The target is a PepSY domain-containing protein from Pseudomonadota.

Target sequence: MKHLALILALLASPAWADRADHDRARRALEAGEILPLSEILQAAEAARPGRVIELELERDDGRWIYELELVARDGQLYEMEIDAATGTVLEIEREGDD

Starting minibinder: DYIVLTVIAKLRTPSKVRIVKVDIYIKESVTNPDEIAQRILLFVFFKLIQTPSETSEEDLKKIQTEGLKKFIKEQGLEDQVTDVDVEVKIIPQ

All structures and binding effects described here are predicted, not measured.

In the first trial, the F45M/S53Q variant is predicted to bind far less tightly than the starting design. F45, on the binder's first helix, lies against the target's L37, L55, L57 and Y66. The variant docks differently, with M45 on target L57, E58 and W64, while loop residue 53 lets go of target D18 and H22. Neither mutation can be blamed alone, and the starting design remains the parent.

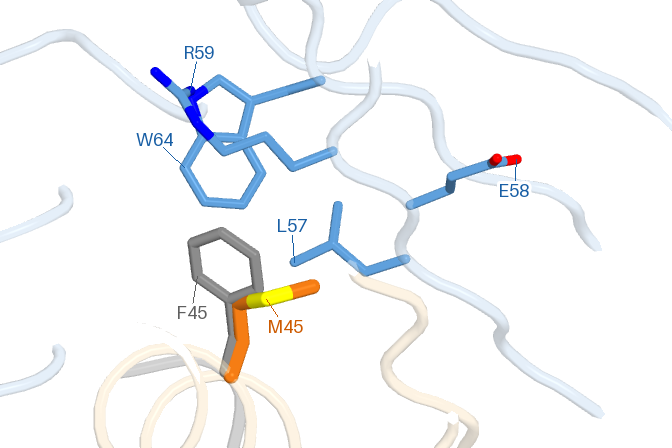
F45M near target L57, E58, R59 and W64, with the old binder laid onto the new pose (old side chain gray, new orange, target residues blue). Each close-up shows one of several predicted models, with close polar atoms joined by dashes; some don't hold up in repeat predictions, and the text doesn't count them.

With L11Q and L42G, predicted affinity climbs. On the binder's first strand, residue 11 trades packing against target L57 for a hydrogen bond to H22. Glycine at 42 gives up most contact with the target, but the binder's L41 and F46 now reach target V52 and L29, so the helix may settle better without that bulk. This variant becomes the parent.

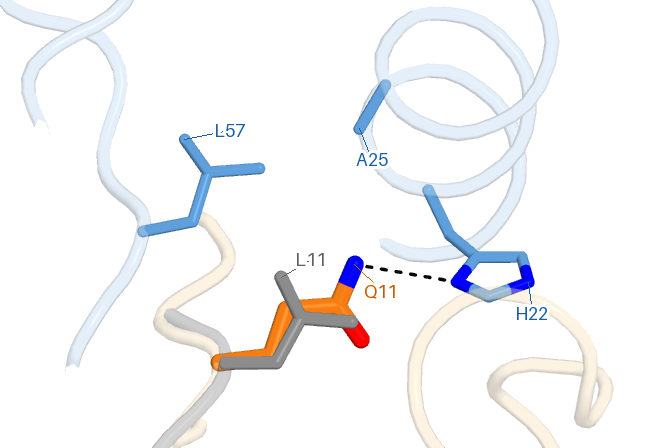
L11Q with target H22, A25 and L57.

The P14D/I49L variant is expected to lose affinity. The binder's loop proline rests on target A17, D18 and D21; aspartate makes a backbone hydrogen bond to D21 but brings like charges together. At helix position 49, leucine touches target L57 instead of H22 and R26. Repulsion and the lost hydrogen bond to H22 could both contribute.

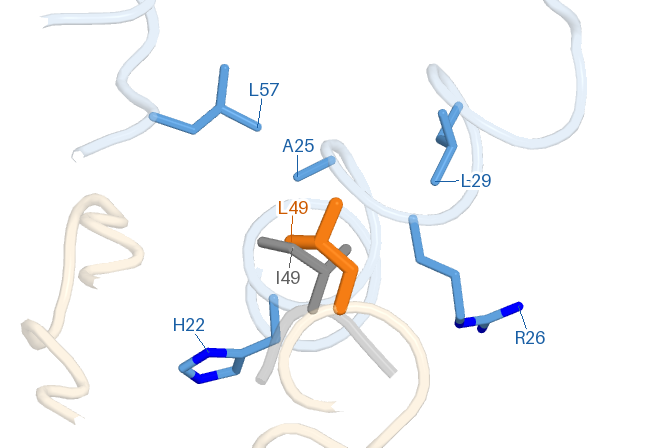
I49L with target H22, A25, R26, L29 and L57.

The K10D/Q38M form grips the target far less tightly in the model. In the parent, strand residue K10 forms a salt bridge with target E54 and lies against E56, whereas helix residue Q38 only grazes the surface. The variant has no reliable docking to inspect, but an aspartate facing two glutamates is the likelier culprit.

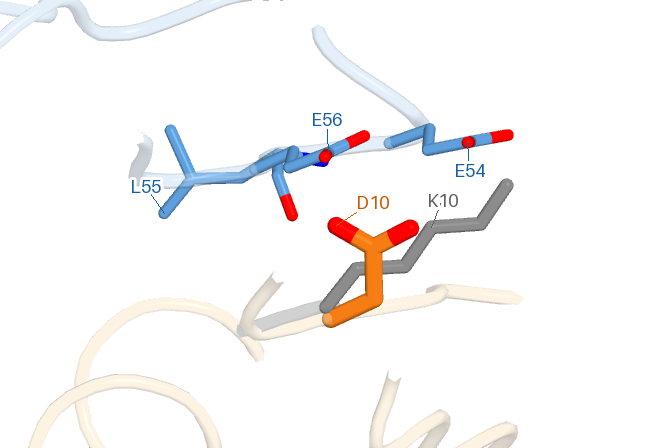
K10D laid onto the parent's pose, with target E54, L55 and E56.

Modelling says I8V, R12K and K16R leave the interface about as strong as before. V8 keeps the backbone hydrogen bonds to target I53 and L55. K12 pairs with target E58 as well as E56, and R16 adds a salt bridge to D18. These conservative swaps suit the acidic surface, yet the added contacts bring no clear gain, and the parent stays.

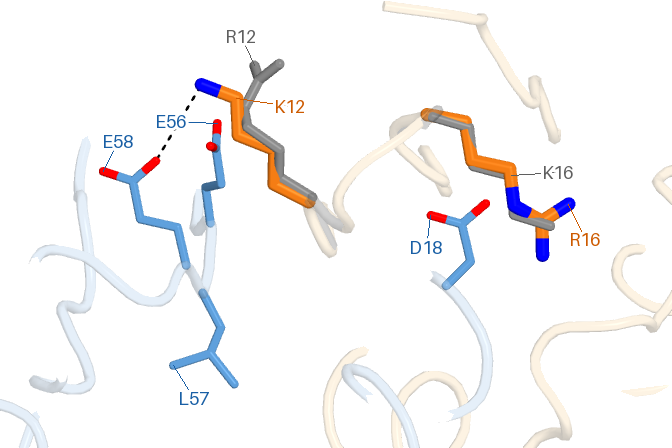
R12K and K16R with target D18, E56, L57 and E58.

The T13K/R18Y variant is predicted to bind less tightly than the parent. Strand residue 13 switches its hydrogen bond from target D18 to H22, while the binder's Q11 and second-strand residue 18 both lose theirs to H22. The tyrosine finds no lasting partner. Those losses apparently outweigh a regained salt bridge between binder R12 and target E58.

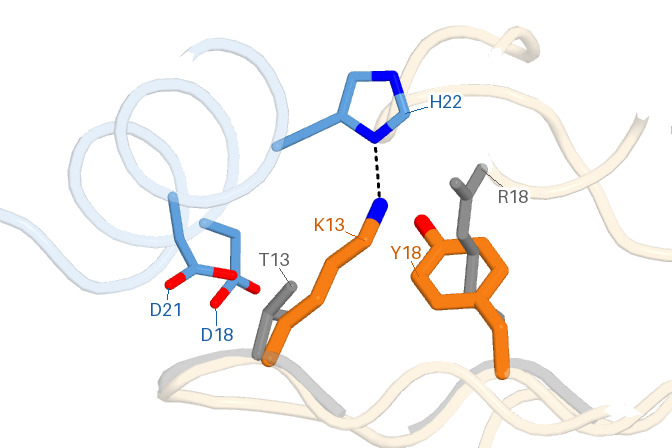
T13K and R18Y with target D18, D21 and H22.

Where T13R and K16V are made, computed affinity slips. R13 still touches target D18 but lacks threonine's hydrogen bond, and V16 hardly reaches that aspartate. A looser hold on D18 is a plausible cause, and again the return of R12's salt bridge to target E58 does not compensate.

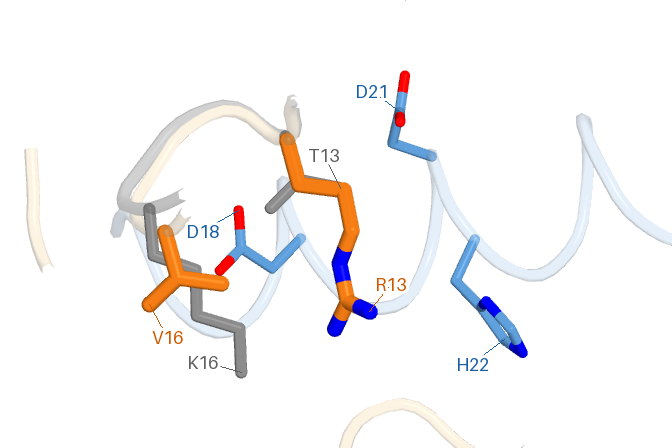
T13R and K16V with target D18, D21 and H22.

The L5Y/Q11N/T13Y variant is expected to keep roughly the parent's affinity. Y5 lies against target R51 as leucine does. The shorter N11 loses the hydrogen bond to target H22, and Y13 bonds to H22 instead of D18. New contacts from binder S53 to target D18 and R19 may balance the losses. The mutations are not kept.

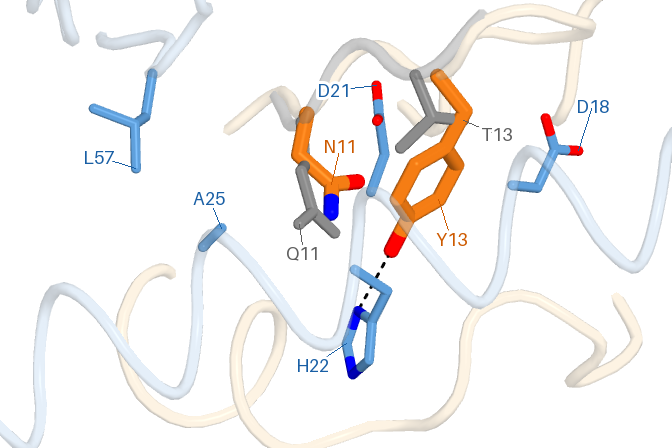
T13Y and Q11N with target D18, D21, H22, A25 and L57.

The R12I/F45Y form has a far weaker predicted grip. Isoleucine still touches target E56 but cannot form a salt bridge. Y45 keeps target L55, L57 and Y66 but loses L37, and its hydroxyl may be unwelcome in so hydrophobic a patch. Either change could be costly.

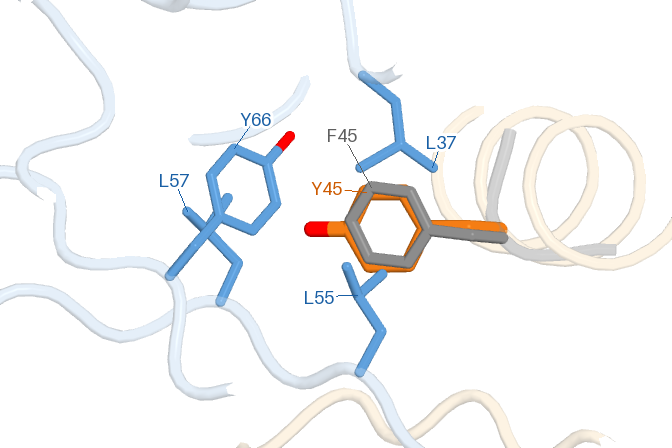
F45Y with target L37, L55, L57 and Y66.

In the model, V7P and S15G leave the interface essentially intact. Strand position 7 only brushes target I53 with either residue. In the loop, glycine loses serine's side-chain hydrogen bond to target D18 but retains the backbone one, suggesting that the hydroxyl is dispensable. The parent is unchanged.

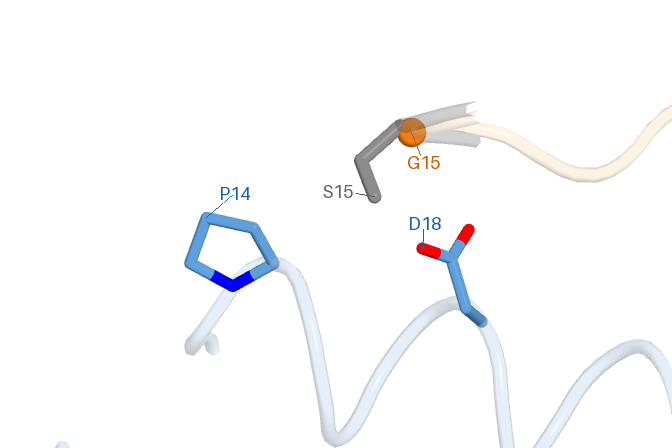
S15G with target P14 and D18.

The P14Y/L41R/S53R variant is predicted to bind far less tightly. In the parent, P14 fits against target A17, D18 and D21, binder L41 covers target V52 and L55, and S53 touches target H22. All three side chains grow, and one puts a charge on a hydrophobic contact. That may explain the loss, but the variant cannot be placed with any certainty.

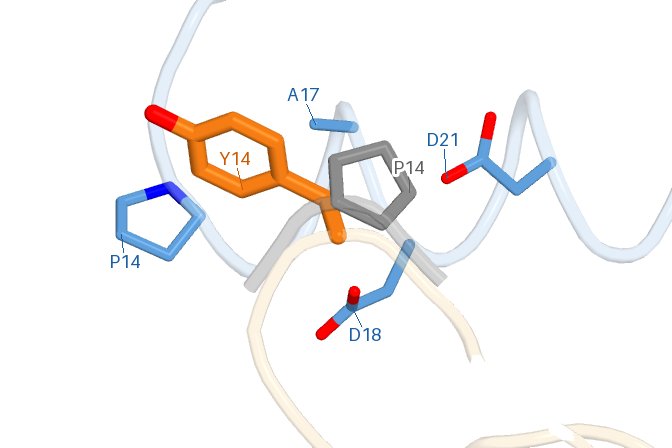
The binder's P14Y with the target's P14, A17, D18 and D21.

With F45M and F46E, modelled affinity climbs. M45 keeps all of phenylalanine's partners, target L37, L55, L57 and Y66. Next to it, E46 still lies against target L29, and also reaches L37 and hydrogen-bonds to its backbone, plausibly anchoring the helix. Methionine thus fits here, so the first trial's loss probably reflects its companion mutation or its different parent. Both mutations are carried forward.

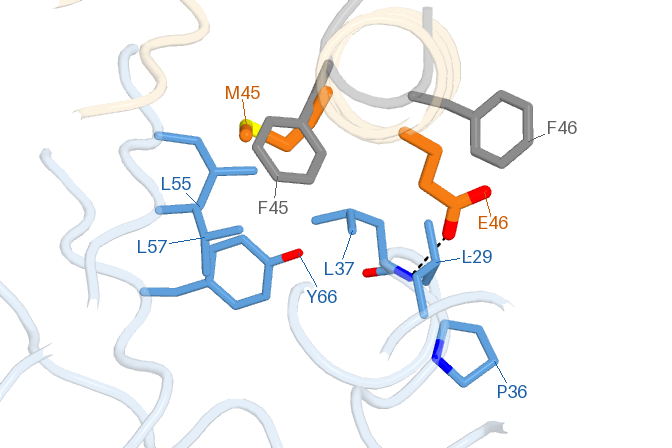
F45M and F46E with target L29, P36, L37, L55, L57 and Y66.

The T6Y/P14N/I49W variant is expected to lose a great deal of affinity. Y6 gains packing on target I53, and N14 makes backbone hydrogen bonds to D18 and D21. However, W49 loses isoleucine's contacts with target A25 and L29, and binder K10 and R12 lose their backbone pairing with target L57. The indole may be too large for its site, though nothing isolates its effect.

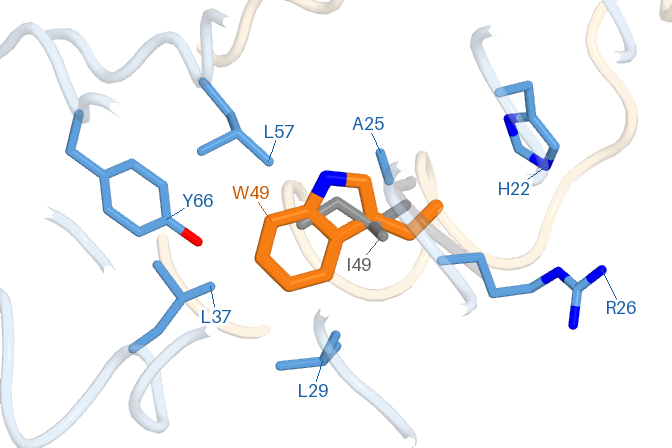
I49W with target H22, A25, R26, L29, L37, L57 and Y66.

The T6S/I8A/S53A form grips about as tightly in the prediction. Position 6 remains peripheral, and A53 keeps serine's contacts with target D18 and H22. A8 stops touching target E54 but preserves the hydrogen bonds to I53 and L55, so this position seems to work mainly through its backbone. The parent stays.

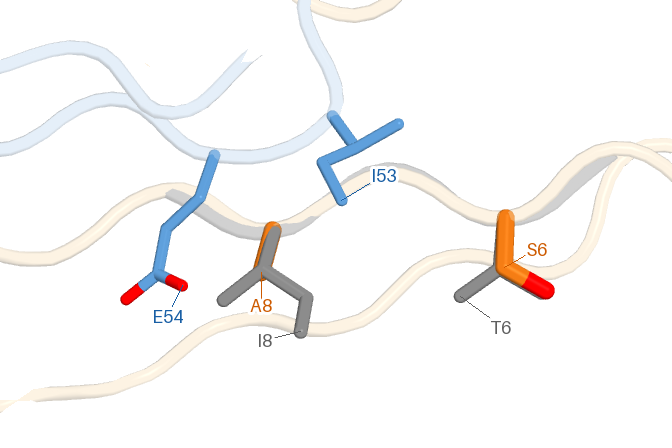
I8A and T6S with target I53 and E54.

Modelling says Q38N and S53A leave binding about level. The shorter amide keeps the hydrogen bond to the backbone of target V52 and adds one to G50, while A53 again sits as serine does. Binder R12 loses its backbone bond to target L57, perhaps offsetting the gain. This variant is not adopted.

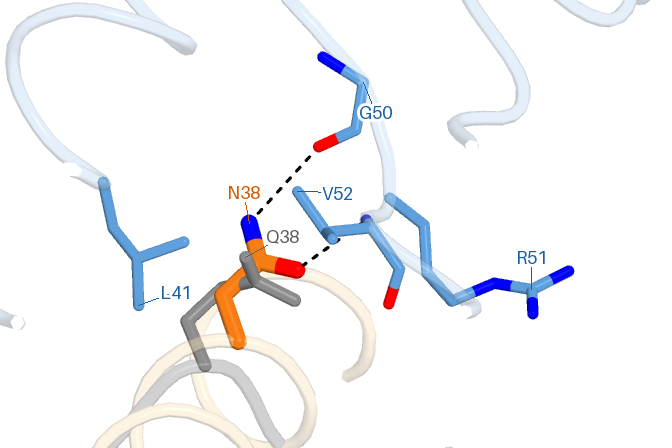
Q38N with target L41, G50, R51 and V52.

The L5Y/Q11L/S53A variant is predicted to bind more tightly than the parent. Q11 no longer hydrogen-bonds to target H22 in this parent, and restoring leucine supplies packing against both H22 and L57. Y5 stays on target R51, and A53 shifts from D18 to R19 while keeping H22. Since L5Y and S53A also appear in neutral variants, leucine is a tempting explanation, but it is not tested alone. All three are kept.

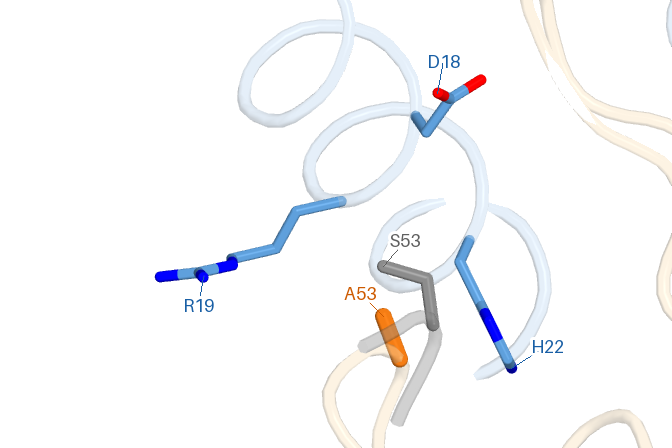
S53A with target D18, R19 and H22.

That variant is the best overall. It differs from the start by L5Y, L42G, F45M, F46E and S53A, and is predicted to bind far better, with a confidently modelled interface.

Final sequence: DYIVYTVIAKLRTPSKVRIVKVDIYIKESVTNPDEIAQRILGFVMEKLIQTPAETSEEDLKKIQTEGLKKFIKEQGLEDQVTDVDVEVKIIPQ

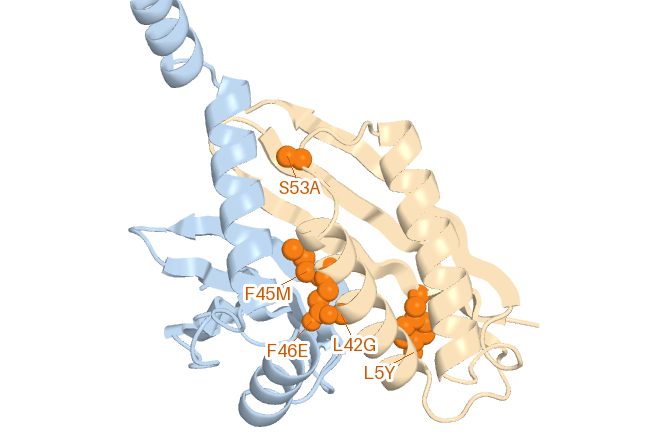
The final complex, with the target pale blue, the binder pale orange and side chains that differ from the start as orange spheres.

The predictions favor a binder strand that pairs through the backbone of positions 8, 10 and 12 with target I53, L55 and L57. Position 8 tolerates a small side chain, while 10 and 12 are best kept basic, facing target E54, E56 and E58. Against the target's helix, they favor threonine at 13 and proline at 14 near D18 and D21, and, in the final context, leucine at 11 beside H22.

On the binder's helix, they favor leucine at 41, methionine or phenylalanine at 45 and isoleucine at 49 to cover the hydrophobic surface around target L29, L37, L55 and L57. Glycine at 42, a glutamate at 46 that reaches the target backbone, and a small residue at 53 accompany the gains. The changes to avoid, each seen only in combination, are acids at 10 or 14, loss of the charge at 12, long basic residues at 13, arginine at 41, tyrosine at 45, and added bulk at 14, 49 or 53.